Sequence changes in a helical minibinder against a STAS/SEC14 domain-containing protein

The target was a STAS/SEC14 domain-containing protein from Cytophagales, possibly a single domain of it.

Target sequence: MNQISEIKGKSLLREKNLEVTYDPDTNILFCRWIGFQNKEKIMTSGKKILELFKQQKNCAKILNDNREVTGPWQDAAEWTAKEWFPQMEKAGLKHFAWIFSDNIFAELSAKSAQPSSDIVTTFKSFNEAVEWLNSKP

Starting binder sequence: DKIKIIEKLIKKAEKLLKKLGIKKEKEIIKYYIKKLDENKNDDEKLEEIKEAVESTIKFVKKLLKKQ

All structures and outcomes described here came from computed predictions, and none was measured.

The starting design served as the first template, the best design so far, from which each mutant was made and against which it was judged. E51S/A52Q/F59Y changed helix 3 of the binder, where the old residues had no assignable contacts because the template could not be placed reliably on the target. This variant was predicted to bind less strongly. It could not be placed either, leaving the decline unexplained.

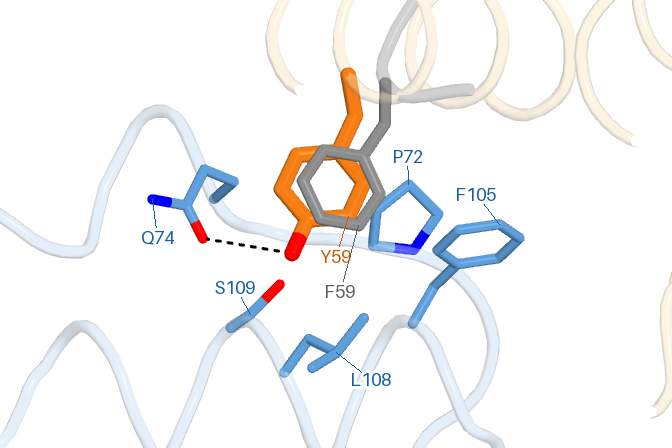
Binder change F59Y with target P72, Q74, F105, L108 and S109; close-ups show the old side chain in gray, the new one in orange and target residues in blue. The close-ups each come from a single predicted structure, whose polar contacts are dashed; only those that persist from model to model count as bonds in the text.

E44R/E51R replaced two helix 3 glutamates, whose partners were unknown, with arginines. The binder was now predicted to bind the target less readily. Its position remained uncertain, so neither charge reversal could be tied to a contact.

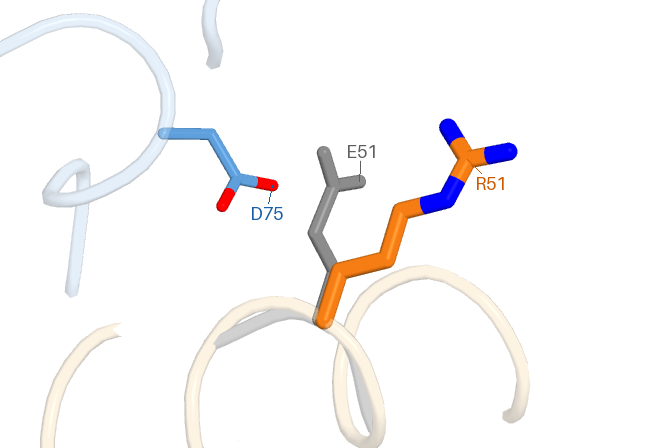
Binder change E51R with target D75, the old binder superimposed on the new pose.

Y32T/S55I/T56M removed an aromatic ring from helix 2 and put larger, nonpolar side chains in place of two small hydroxyl-bearing ones on helix 3, again at sites with no known partners. Predicted binding was weakened relative to the template. The added hydrophobic bulk brought no dependable binding mode.

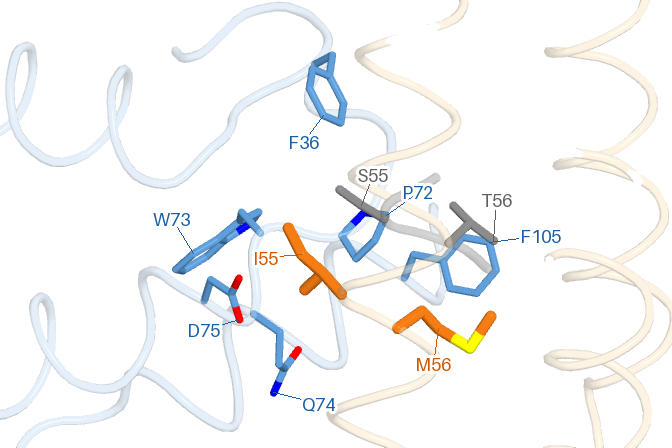
Binder changes S55I/T56M with target F36, P72, W73, Q74, D75 and F105.

E51Q/A52D moved a negative charge one place along helix 3, between residues whose contacts were undefined. The variant's predicted affinity for the target was roughly maintained. Its placement was still unresolved, and the template was kept.

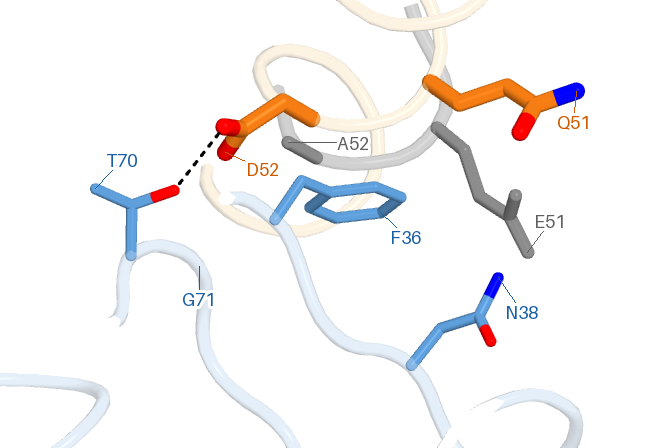
Binder changes E51Q/A52D with target F36, N38, T70 and G71.

E51K/F59Y/L63M reversed a charge, added a ring hydroxyl and exchanged a branched side chain for a flexible one, all at helix 3 sites without established contacts. This variant was expected to bind less strongly. No trustworthy complex emerged to show which change mattered.

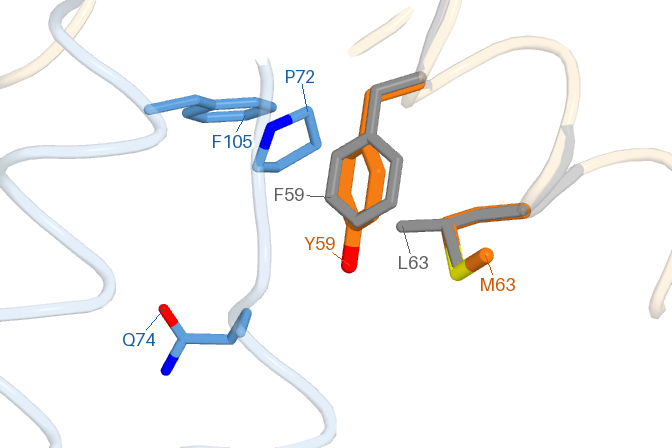
Binder changes F59Y/L63M with target P72, Q74 and F105, the old binder superimposed on the new pose.

K24R/E51R put arginines on helices 2 and 3, replacing residues whose partners were likewise unknown. The binder was expected to bind the target about as before. It still lacked a settled orientation, and neither change was retained.

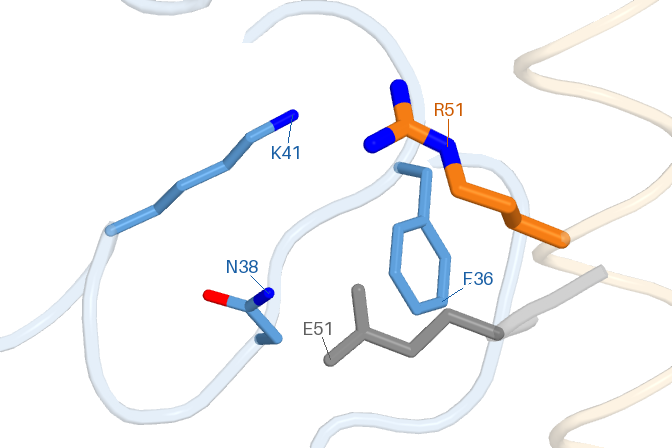
Binder change E51R with target F36, N38 and K41.

S55A removed only the hydroxyl from a helix 3 serine that had no defined contacts. Predicted binding was greatly improved relative to the template, and this mutant took its place. The binder now adopted a credible pose, with A55 resting against target F36 and P72. A methyl group suits these nonpolar rings, whereas a hydroxyl would probably have had to shed water without gaining a good partner. Alanine also favors a helix more than serine does. The isoleucine tried earlier was nonpolar too but may have been too large, although its accompanying changes left that uncertain.

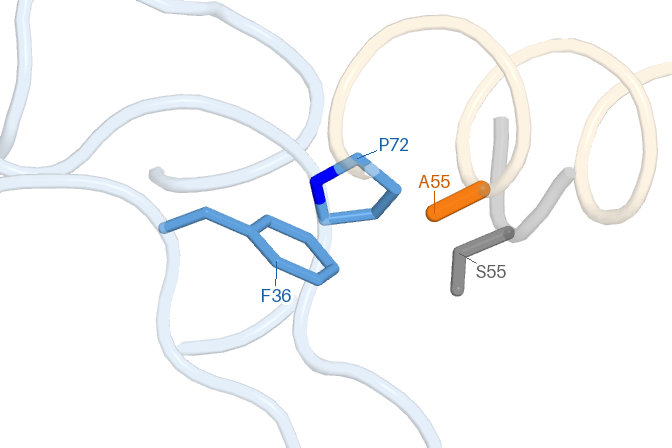
Binder change S55A with target F36 and P72.

K24R/K45E/K58R was made on the S55A template, in which binder K24 lay against target I104, while K45 and K58 only grazed target I34 and D75, respectively. The variant's predicted affinity decreased. The pose shifted, and neither arginine held a lasting contact. Binder E45 and E48 gained salt bridges to target K16 and K41, respectively, E51 gained a hydrogen bond to target N38, and L20 met target F105. However, binder Y31 and Y32 lost target N103, and E44 lost its salt bridge to target K16. The gains apparently did not repay the losses, though no single change could be blamed.

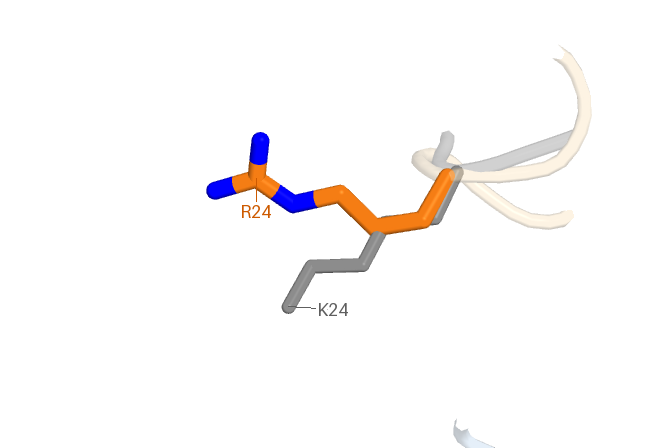
Binder change K24R, the old binder superimposed on the new pose, with no target residue near enough to draw.

K24Q/A52E altered the helix 2 lysine beside target I104 and a helix 3 alanine that touched target F36. This variant was predicted to bind more strongly, and it became the template. Q24 kept the I104 contact, while E52 stayed against F36 and reached target T70 and G71, hydrogen bonding to T70 and the G71 backbone. Binder Y31 traded target N103 for a hydrogen bond to T70, Y32 lost its bond to N103, and L20 met target F105. Glutamate plausibly suited position 52 because its methylene groups could cover the aromatic ring while its carboxylate reached the polar loop, but its effect was not separated from that of K24Q.

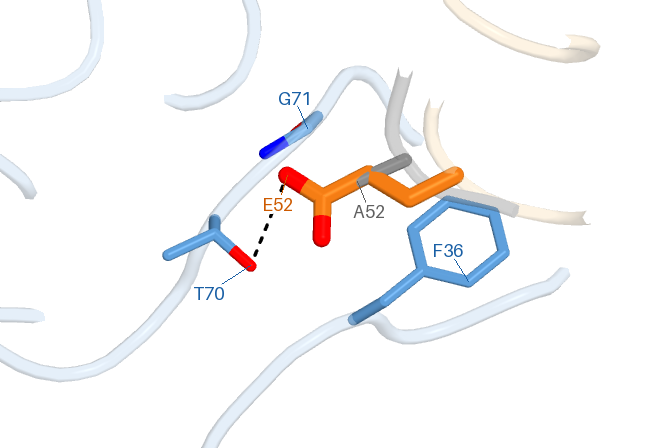
Binder change A52E with target F36, T70 and G71.

Q24M/F59Y replaced the glutamine touching target I104 and a helix 3 phenylalanine nestled among target P72, Q74 and F105. The binder was now predicted to bind far less readily. M24 made no persistent contact, whereas Y59 kept the old partners and added target L108. Losing the contact at position 24, placing a hydroxyl in largely nonpolar surroundings, or both could have been responsible. The earlier mutants containing F59Y had also fared worse, but none had tested it alone.

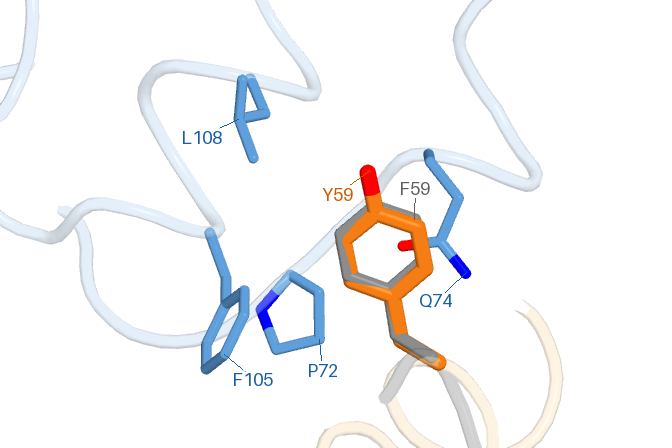
Binder change F59Y with target P72, Q74, F105 and L108.

E7K/L17M/F59M changed the same phenylalanine and two helix 1 residues: E7, which had no regular partner on the target, and L17, which touched target F105. Predicted binding was improved relative to the template, and all three changes were carried forward. K7 stayed off the interface, M17 kept F105, and M59 contacted target P72, Q74, F105 and L108. Binder Q24 now lay against target N103 and hydrogen bonded to the backbone of D102 and I104, while binder L20 lost F105 and E52 lost G71. Flexible methionines may have let the binder settle more closely around F105, but the credit belonged to the set as a whole.

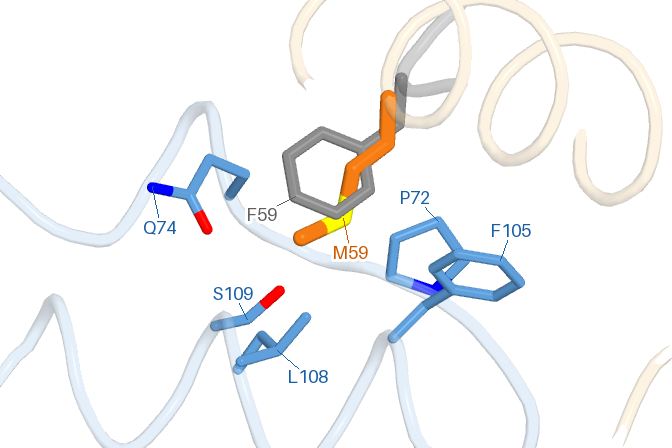
Binder change F59M with target P72, Q74, F105, L108 and S109.

K12E/E44D/M59F restored phenylalanine at that site and also changed K12, which did not engage the target, and E44, which only brushed target K16. The variant's predicted affinity was essentially maintained, and the template stood. E12 and D44 had no stable partners, F59 touched the same residues as M59, and binder L63 lost target F105. Position 59 therefore seemed to accept either nonpolar side chain, which cautioned against attributing the preceding gain to F59M alone.

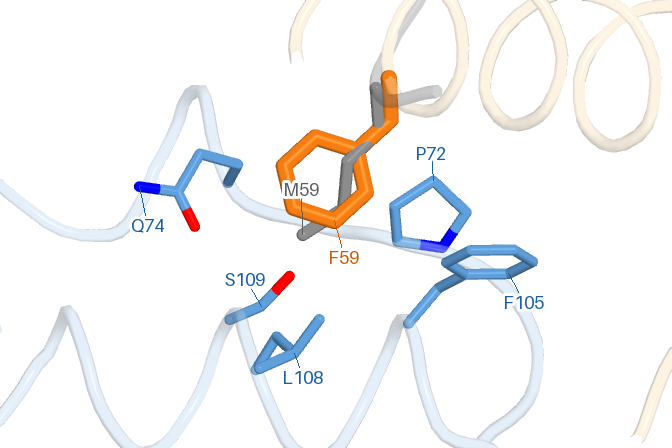
Binder change M59F with target P72, Q74, F105, L108 and S109.

I22V shortened a binder loop residue that leaned on target F105. This variant was expected to bind about as strongly and was not adopted. Valine still reached F105, suggesting that the extra carbon of isoleucine was dispensable.

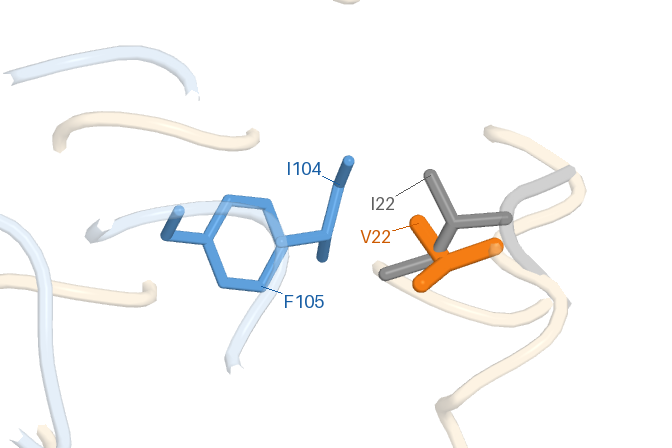
Binder change I22V with target I104 and F105.

E44D/E51K/M59E altered three sites along helix 3. E44 had lightly touched target K16, E51 had lain against target F36 and N38 with a hydrogen bond to the latter, and M59 had contacted target P72, Q74, F105 and L108. Predicted binding was greatly weakened relative to the template, and the binder could no longer be placed reliably. A carboxylate would be costly to bury in the mostly nonpolar site of M59, and lysine may have disrupted the contacts of E51. The two effects could not be separated, while E44D, tolerated in an earlier mutant, was a less likely cause.

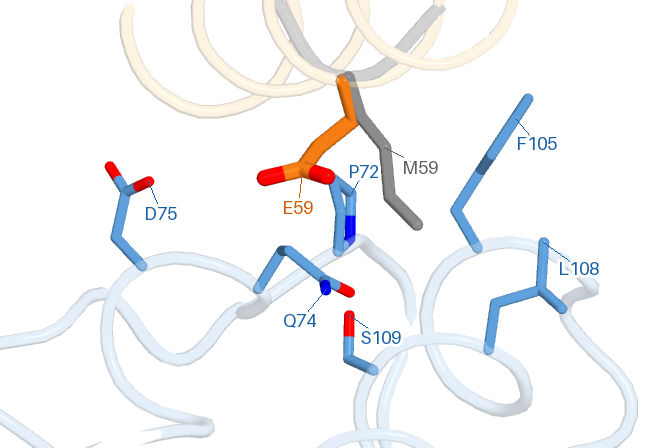
Binder change M59E with target P72, Q74, D75, F105, L108 and S109, the variant superimposed on the earlier design's pose.

E48K reversed the charge of a helix 3 glutamate that formed a salt bridge with target K41. The variant's predicted affinity decreased sharply, and no well-defined complex remained. Because the change was made alone, it showed that the prediction depended heavily on this position. The likely reason was that an attraction to K41 had become a repulsion between two lysines.

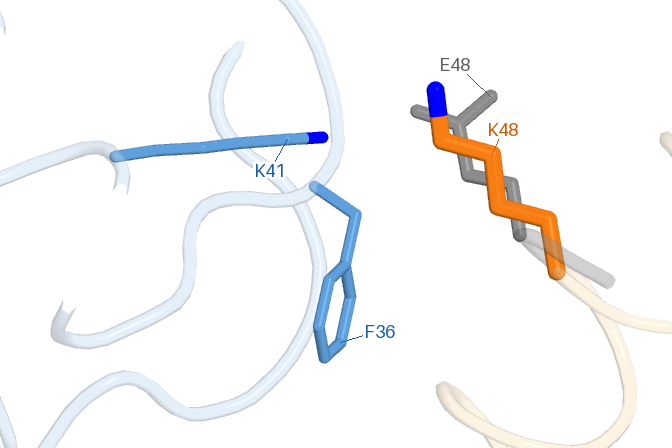
Binder change E48K with target F36 and K41.

A55G removed the methyl group that sat against target F36 and P72. This variant was predicted to bind less strongly. G55 lost F36 and only skimmed P72; elsewhere, binder E52 regained target G71 and L63 lost target F105. Glycine presumably left a small gap and made the helix less stable. Together with the serine comparison, this pointed to a site that preferred a small nonpolar side chain to a polar one or none.

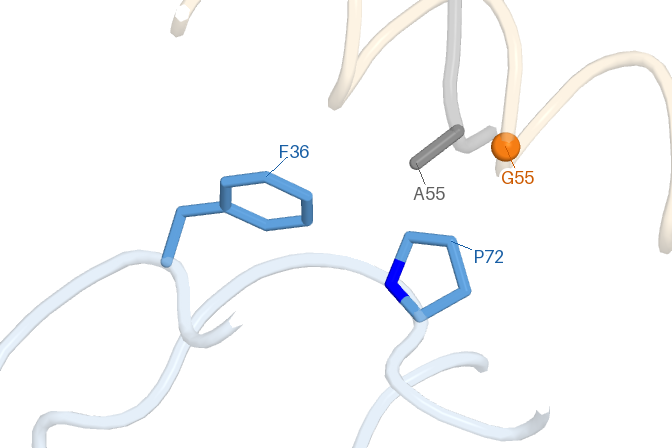
Binder change A55G with target F36 and P72.

Y31M replaced a helix 2 tyrosine that both lay against target T70 and hydrogen bonded to it. The binder was predicted to bind much as before, so the template was kept. M31 preserved the packing, and binder K35 now hydrogen bonded to T70, while E52 regained target G71 and L63 lost target F105. The tyrosine's hydrogen bond thus appeared either minor or replaceable by those of nearby residues.

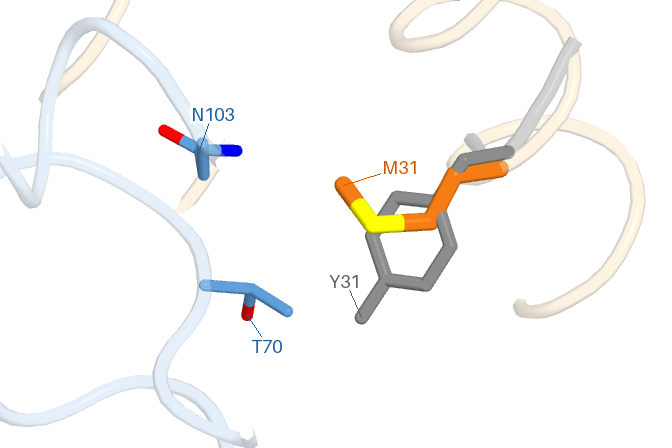
Binder change Y31M with target T70 and N103.

K18I/K23S removed lysines from helix 1 and the following loop, neither in sustained contact with the target. Predicted binding was about unchanged relative to the template, and the changes were not retained. The new residues also stayed clear of the target, which probably explained the tolerance, although binder E51 lost its packing against target N38.

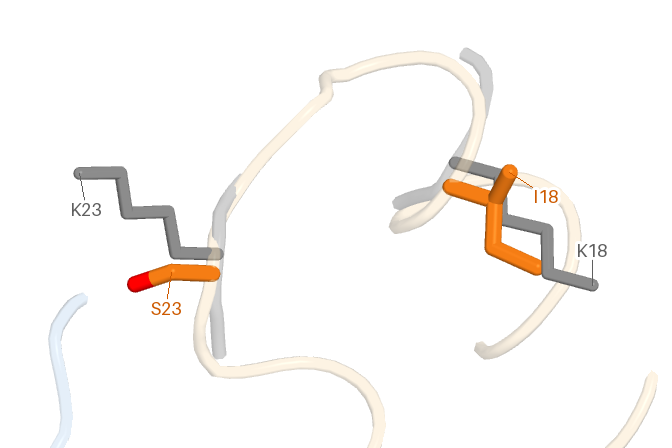
Binder changes K18I/K23S, with no target residue near enough to draw.

The best design overall was the template reached with E7K/L17M/F59M, which differed from the start by E7K/L17M/K24Q/A52E/S55A/F59M. It was predicted to bind far better than the starting design, through a confidently modelled interface.

Final binder sequence: DKIKIIKKLIKKAEKLMKKLGIKQEKEIIKYYIKKLDENKNDDEKLEEIKEEVEATIKMVKKLLKKQ

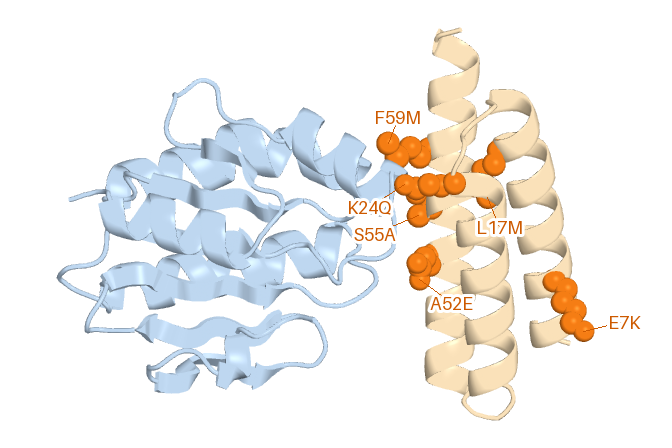
The whole final complex, with the target in pale blue, the binder in pale orange and the side chains that differ from the start as orange spheres.

Taken together, the predictions favored a binder whose helix 3 carried much of the interface. The clearest preferences, each supported by single changes, were for alanine at position 55, against target F36 and P72, and for glutamate over lysine at position 48, opposite target K41. Combined changes suggested a large nonpolar side chain, methionine or phenylalanine, at position 59, among target P72, Q74, F105 and L108. Target F105 was further enclosed by the mostly hydrophobic binder residues M17, I22, I28, T56, V60 and L63, with valine also acceptable at position 22.

Around these sites, the favored design used long polar side chains: binder E51 and E52 covered target F36 while bonding to N38 and T70, respectively, Q24 bonded to the target backbone at D102 and I104, and K58 paired with target D75. Their individual contributions were not isolated. Either tyrosine or methionine served at position 31, beside target T70. The predictions disfavored lysine at position 48 and serine or glycine at 55 and, less certainly because other changes accompanied them, isoleucine at 55, tyrosine or glutamate at 59, lysine at 51 and methionine at 24.